Designing a minibinder against a Braunvirinae DNA helicase

Target, the helicase or one domain of it: MKLICTNVIKDFNDAFNKGSEYNATEFKNDMCLITGDRPHKNHDTFQALKCLDYVVIPGIATFKVTE

Starting binder, 94 residues: SLSFKEILSLLASPELQSREEKLEVIVKLIEFASTNPLSEKEKQVVKNIISILKFQIDILKEDGDDKRVAEYKRKKRELSKVARKKGVEVPEDQ

Predicted structure:
Amino acid sequence: MKLICTNVIKDFNDAFNKGSEYNATEFKNDMCLITGDRPHKNHDTFQALKCLDYVVIPGIATFKVTE
Amino acid sequence: SLSFKEILSLLASPELQSREEKLEVIVKLIEFASTNPLSEKEKQVVKNIISILKFQIDILKEDGDDKRVAEYKRKKRELSKVARKKGVEVPEDQ
């Protein structure tokens, strides 16, 4: 599944950038794992929640599913 | 008082962008779950949020943000306690 980053906090610009596309696992129970550009410390994948029209890493980044 | 759907809308909101703002939404979720019955779908969402809190605590530990680690651990514990009272299966913290 492909996502586009719509927002990210500055501290995580090493992993995600607004306007870029990212790969994610398919949803399971409305959750997925998103792979960033680079590891943030020791984390190269991030658990995220499907929430309405967004996929959210709460307090870190928001995404939309691309076609 | 906020409905469950309104709480989820805030959690998803691109306008609430900081960790502090999202933690306040978790406080509202704890309040809702303390005072209302939860449907089976709402229970699954609460279980998912507890899992995400565990994941984010691990990130905060690696960042060395001990104050936020303590705050997130308290909120995860509070939400887990309420969730267990409502019959939600919550994994033990490791």
């Amino acid at each position: 599944m492909k996502l586009i980053c719509t927002n990210v906090i500055k501290d995580f610009n090493d992993a995600f950038n607004k306007g870029s596309e990212y790969n994610a696992t398919e949803f399971k129970n409305d959750m997925c794992l998103i792979t960033g550009d680079r590891p943030h410390k020791n984390h190269d994948t991030f658990q995220a929640l499907k929430c309405l029209d967004y996929v959210v890493i709460p307090g870190i980044a928001t995404f939309k599913v691309t076609e | 008082s906020l409905s469950f759907k309104e709480i989820l809308s805030l959690l998803a909101s691109p306008e609430l962008q900081s960790r502090e703002e999202k933690l306040e939404v978790i406080v509202k979720l704890i309040e809702f779950a303390s005072t209302n019955p939860l449907s089976e779908k709402e229970k699954q969402v609460v279980k998912n949020i507890i899992s995400i809190l565990k994941f984010q605590i691990d990130i905060l530990k690696e960042d060395g943000d001990d104050k936020r680690v303590a705050e997130y651990k308290r909120k995860k514990r509070e939400l887990s306690k309420v969730a267990r009272k409502k019959g939600v299966e919550v994994p033990e913290d490791q």

At the site, binder helix 3 lies along target strand residues Met31 and Phe46 to Leu49, reaching the His40 to His43 loop. Helices 1 and 2 meet the target around Cys51, Pro58 and Gly59. All structures and binding effects here are model predictions, not experimental findings.

Substituted residues always belong to the binder, and the partners they touch belong to the target. Each mutant is made from, and compared with, the best design so far.

1. Ser9 grazes target Leu52, Pro14 touches Tyr54, Lys22 touches Pro58 and Gly59, and Asn48 hydrogen-bonds to the Asn29 backbone. After S9F/P14N/K22Q/N48L, is predicted binding more or less avid? Result: Less avid, it seems. The binder shifts, and Leu48 rests against Met31, Gln47 and Leu49. Its side chain cannot hydrogen-bond, which may contribute.

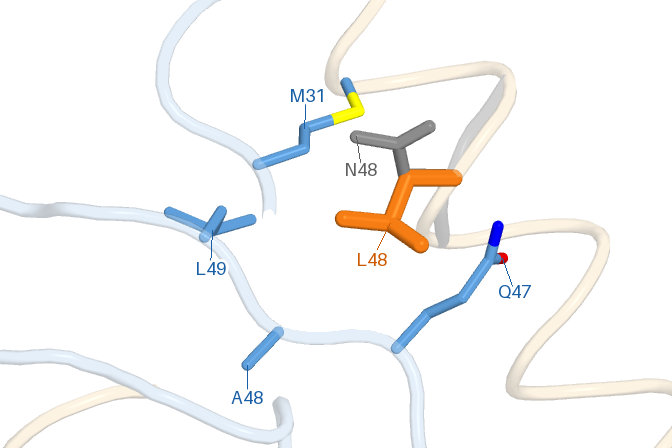
N48L near target Met31 and Leu49, with the old binder laid onto the new pose (old side chain gray, new orange, target residues blue). Throughout, dashed lines are the polar contacts of just the one model drawn; a bond that most other predictions lack is treated as absent in the text.

2. Asp58 brushes target His43, Ile59 nestles against Phe12, His43 and Phe46, and Glu62 hydrogen-bonds to His43. Should D58Q/I59F/E62H bind worse? Result: Yes, far worse in the prediction. No reliable binding arrangement emerges. Removing acids near His43 or crowding position 59 could be responsible.

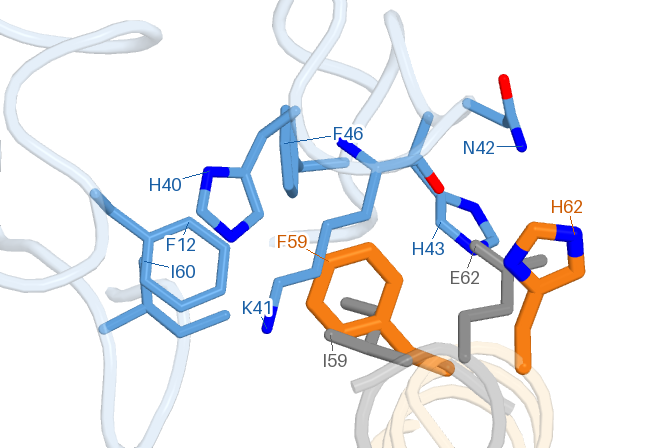
I59F/E62H near target Phe12, His43 and Phe46.

3. Ala12 touches target Cys51, and Gln56 hydrogen-bonds to the Pro58 backbone. Is A12K/Q56W worth synthesizing for tighter binding? Result: No, predicted binding is much weaker. The model cannot place the binder with confidence. Both replacements are larger and may not fit.

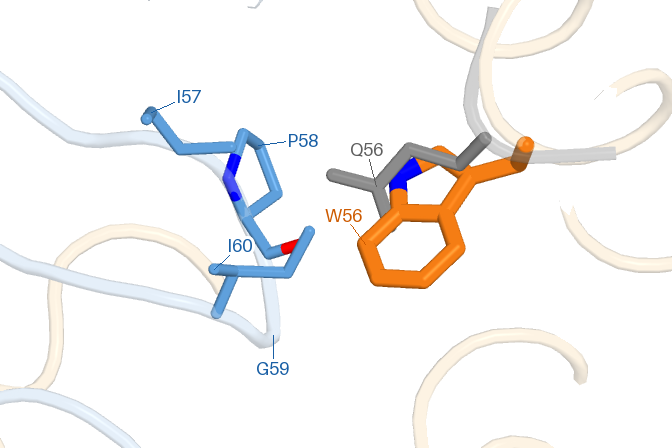
Q56W near target Pro58 and Gly59.

4. Arg19 touches target Phe12 and Gly59, Phe55 lies against Phe46 and Gln47, and Asn48 and Gln56 bond to the target backbone. Does R19K/N48D/F55L/Q56K weaken or strengthen predicted binding? Result: It weakens it greatly. The docking becomes uncertain, plausibly because several contacts along helix 3 are disturbed together.

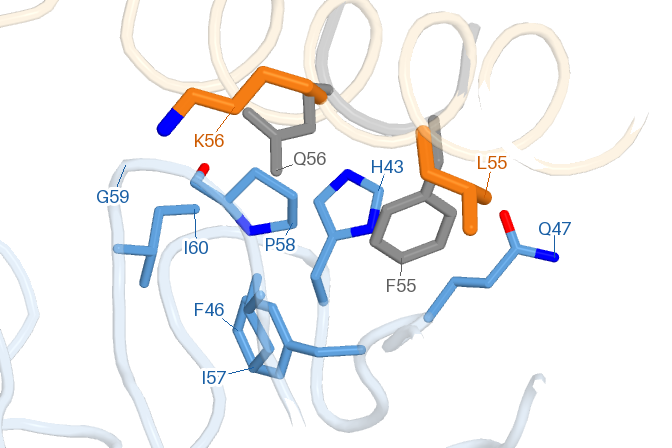
F55L/Q56K, laid onto the earlier pose, near target Phe46, Gln47 and Pro58.

5. Ala12 sits against target Cys51, and Glu62 bonds to His43. Is A12L/E62S predicted to be beneficial, detrimental or neutral? Result: Strongly detrimental. No trustworthy complex forms. Leucine may be too bulky and serine too short, but their effects cannot be separated.

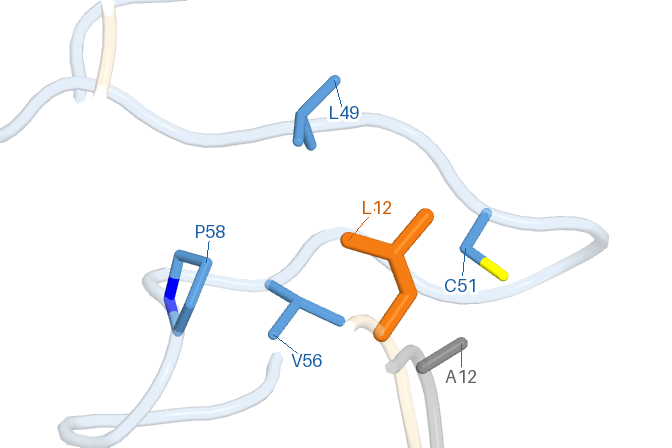
A12L near target Cys51, Val56 and Pro58.

6. Ile52 contacts target Met31, Gln47, Ala48, Leu49 and Pro58. Phe55 meets Phe46 and Gln47, while Asp93 has no steady partner. Should I52V/F55A/D93N be prioritized? Result: No, predicted binding falls. Val52 loses Ala48, and Ala55 only skims Gln47. The smaller side chains probably bury less nonpolar surface.

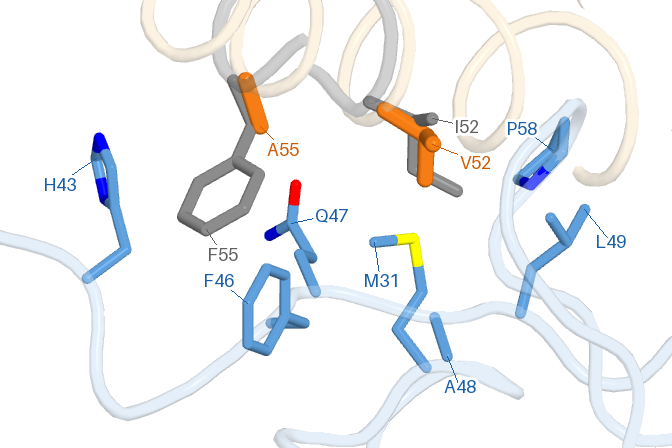
I52V/F55A near target Phe46, Gln47 and Ala48.

7. Arg19 touches target Phe12 and Gly59, and Gln56 bonds to the Pro58 backbone. After R19N/Q56G, is predicted binding more or less avid? Result: Far less avid. The binder finds no dependable position. Glycine removes the bonding side chain and may loosen the helix. Gln56 looks important, though none of its replacements comes alone.

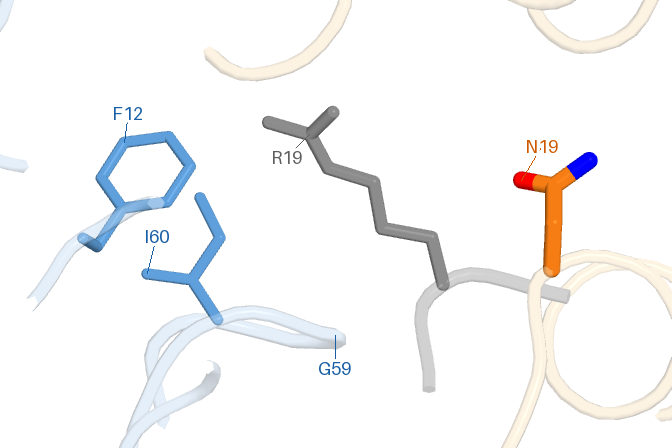
R19N, laid onto the earlier pose, near target Phe12 and Gly59.

8. Ser9 grazes target Leu52, Pro14 touches Tyr54, Leu60 has no steady partner, and Glu62 bonds to His43. Should S9E/P14R/L60Y/E62D bind worse? Result: No, it is predicted to bind better and becomes the best design so far. Glu9 settles against Leu52, Arg14 touches Tyr54 and Thr62, Tyr60 reaches Phe12, and Asp62 keeps the His43 bond. Binder Arg19 trades Phe12 for a salt bridge with Asp11. Broader contact with a preserved acid may explain the gain.

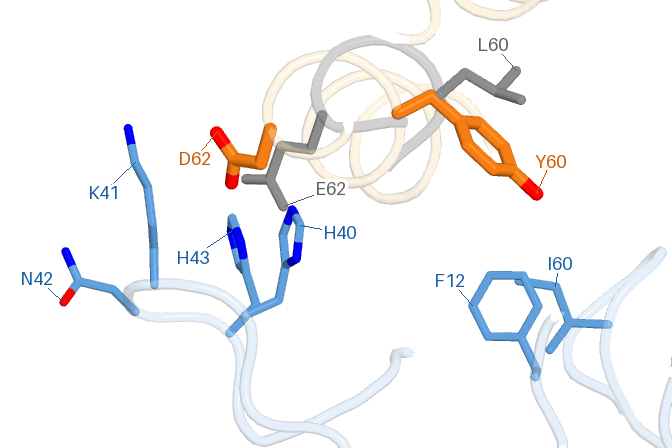
E62D/L60Y near target Phe12 and His43.

9. Leu8 touches target Cys51, while Leu16 and Val45 make no lasting contact. Is L8Q/L16F/V45F worth synthesizing? Result: Likely yes. Predicted binding improves, and these substitutions are carried forward. Gln8 touches Cys51 and Leu52, Phe16 meets Asn7, Val8, Ile9 and Ile60, and Phe45 covers Leu49 and Cys51. Binder Ile49 also gains Leu49. The rings probably reach nonpolar surface that the smaller residues missed.

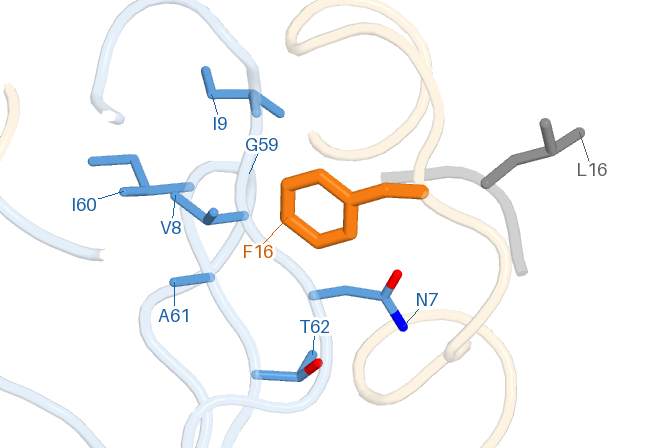
L16F near target Asn7, Val8, Ile9 and Ile60.

10. Arg19 touches target Ile9 and pairs with Asp11, while Ile59 meets Phe12, His43 and Phe46. Does R19F/I59L weaken or strengthen predicted binding? Result: Neither, it holds about steady, and the mutant is not kept. Leu59 retains the same partners, while Phe19 has no steady contact. The salt bridge seems dispensable here, unless the other substitution offsets its loss.

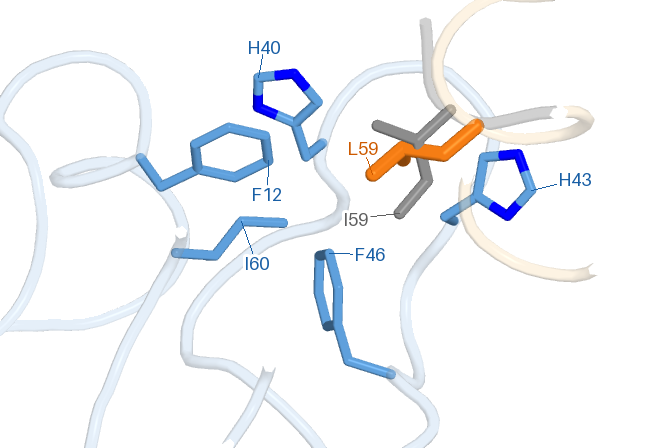
I59L near target Phe12, His43 and Phe46.

11. Phe16 touches target Asn7 to Ile9 and Ile60. Asn48, Ser51 and Asp62 hydrogen-bond to Asn29, Gln47 and His43, respectively. Is F16Y/N48H/S51Y/D62Y predicted to be beneficial, detrimental or neutral? Result: Detrimental. His48 keeps its bond, but Tyr51 and Tyr62 make contact without theirs, and Tyr16 touches only Gly59. Binder Phe55 also loses Phe46. Bulky rings seem poor replacements for these small polar residues.

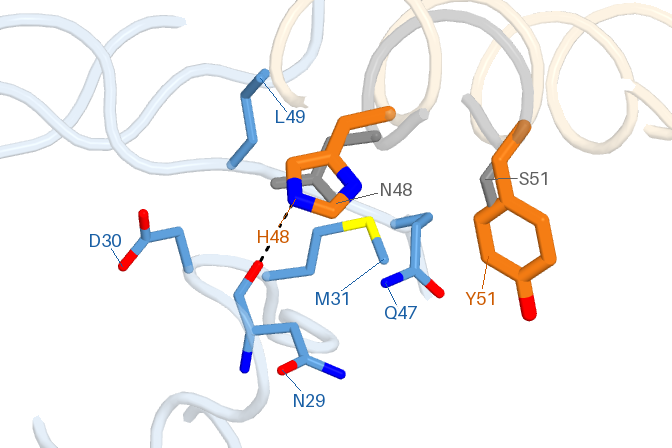
N48H/S51Y near target Asn29, Met31 and Gln47.

12. Lys22 touches target Gly59, Asn48 and Asp62 bond to Asn29 and His43, and Ile52 sits among Met31, Gln47 to Leu49, and Pro58. Should K22Q/N48M/I52Y/D62Q be prioritized? Result: No, predicted binding falls sharply. Tyr52 keeps only Leu49 and Pro58, Met48 and Gln62 lose their hydrogen bonds, and Gln22 bonds to the Pro58 backbone while binder Gln56 lets go of it. Tyrosine may be too large for this central position.

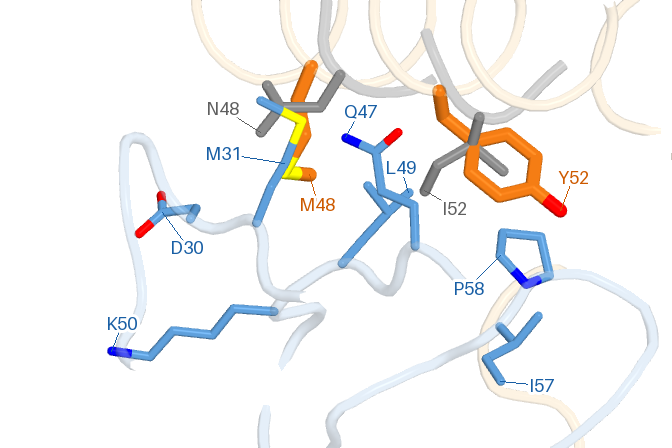
I52Y/N48M near target Met31, Leu49 and Pro58.

13. Phe45 covers target Leu49 and Cys51, and Ser51 bonds to Gln47. After F45Q/S51R, is predicted binding more or less avid? Result: Less avid, it seems. Gln45 bonds to the Lys50 backbone, and Arg51 leans on Met31 without the Gln47 bond. Binder Leu11 and Ile49 also lose contacts. The new bond apparently cannot make up for these losses.

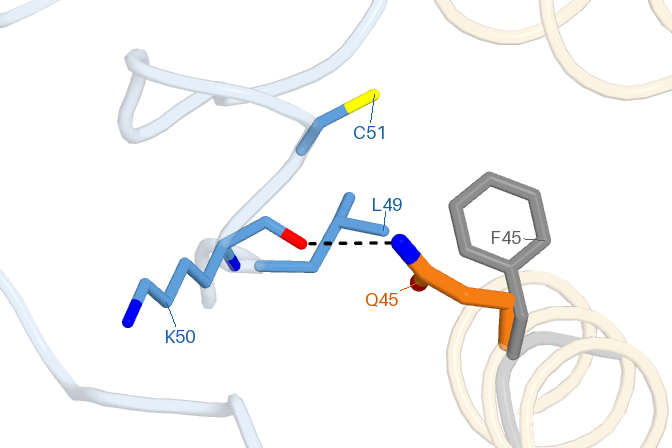
F45Q near target Leu49, Lys50 and Cys51.

14. Glu9 touches target Leu52, Ala12 meets Cys51 and Tyr54, Ser13 brushes Thr62, and Ser51 bonds to Gln47. Should E9D/A12G/S13T/S51D bind worse? Result: Yes, worse in the prediction. Asp9 keeps Leu52 and Thr13 gains Tyr54, but Gly12 and Asp51 make only glancing contact. Losing alanine's methyl group and serine's hydrogen bond may both matter.

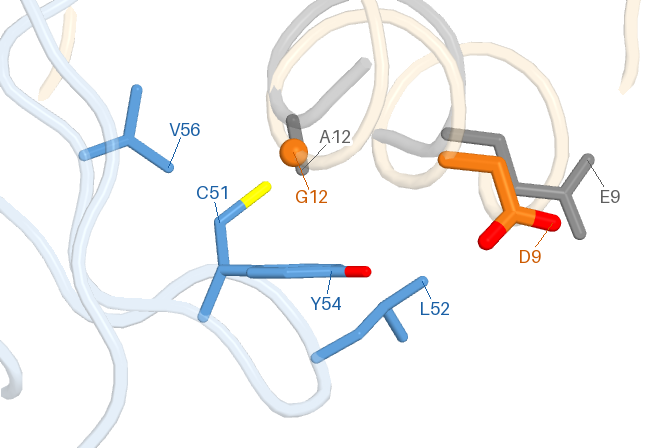
A12G/E9D near target Cys51, Leu52 and Tyr54.

15. Glu21 has no steady partner, Phe45 covers target Leu49 and Cys51, and Ile52 spans Met31, Gln47 to Leu49, and Pro58. Is E21A/F45I/I52V worth synthesizing? Result: No, it is predicted to bind worse. Ile45 makes no lasting contact, and Val52 loses Met31 and Ala48. Being nonpolar seems insufficient without the reach.

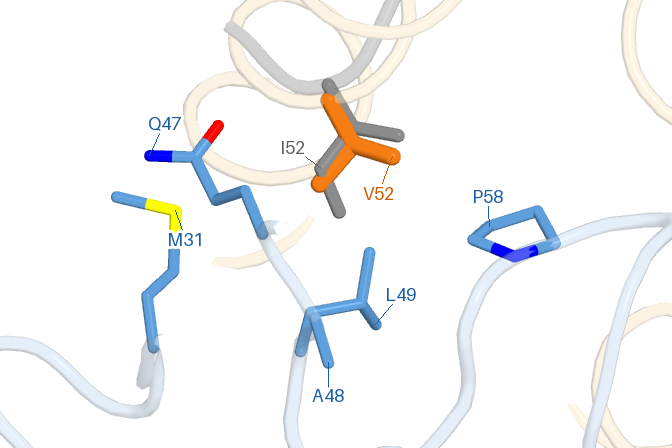
I52V near target Met31, Ala48 and Leu49.

16. Lys22 touches target Gly59, and Glu40 has no steady partner. Does K22A/E40K weaken or strengthen predicted binding? Result: It strengthens it, and both substitutions are kept. Ala22 only skims Pro58 and Gly59, and Lys40 has no steady partner either, so the contacts do not explain the gain.

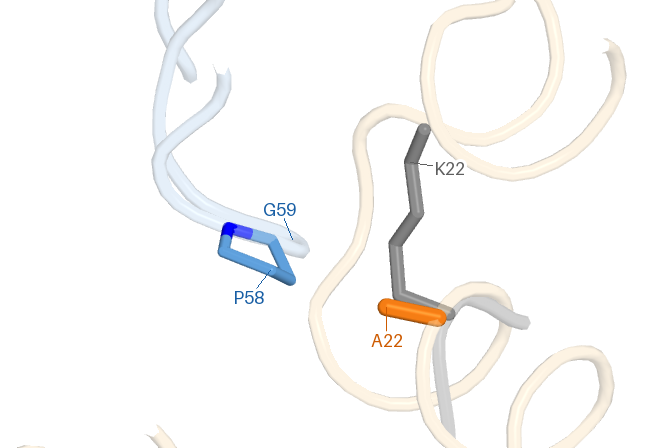
K22A near target Pro58 and Gly59.

The best design overall combines mutants 8, 9 and 16. It is predicted to bind far better than the start, with a confidently modelled interface.

Final binder: SLSFKEIQELLASREFQSREEALEVIVKLIEFASTNPLSKKEKQFVKNIISILKFQIDIYKDDGDDKRVAEYKRKKRELSKVARKKGVEVPEDQ

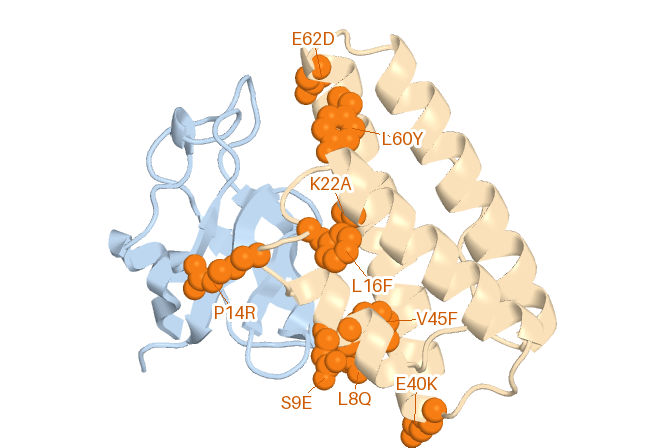
The final complex, with the target pale blue, the binder pale orange and side chains that differ from the start as orange spheres.

What does this target want? Most of the interface rests on binder helix 3, though no substitution is tested alone. The predictions favor isoleucine at 52 between target Met31, Leu49 and Pro58, phenylalanine at 45 over Leu49 and Cys51, and phenylalanine at 55 against Phe46. Isoleucine or leucine suits position 59 beside Phe12.

Around this nonpolar core, they favor binder Asn48 and Gln56 for bonding to the target backbone, Ser51 for Gln47, and an acid at 62 for His43. On helix 1, alanine suits position 12, with Gln8, Glu9 and Leu11 covering target Cys51 and Leu52. Binder Phe16 and Tyr60 arrive in improved mutants but are not among the final design's steady contacts, so their roles are less certain.

The predictions argue against shrinking binder positions 45, 52 or 55, adding bulk at 12, 51 or 52, and giving up the hydrogen bonds at 48, 51, 56 and 62.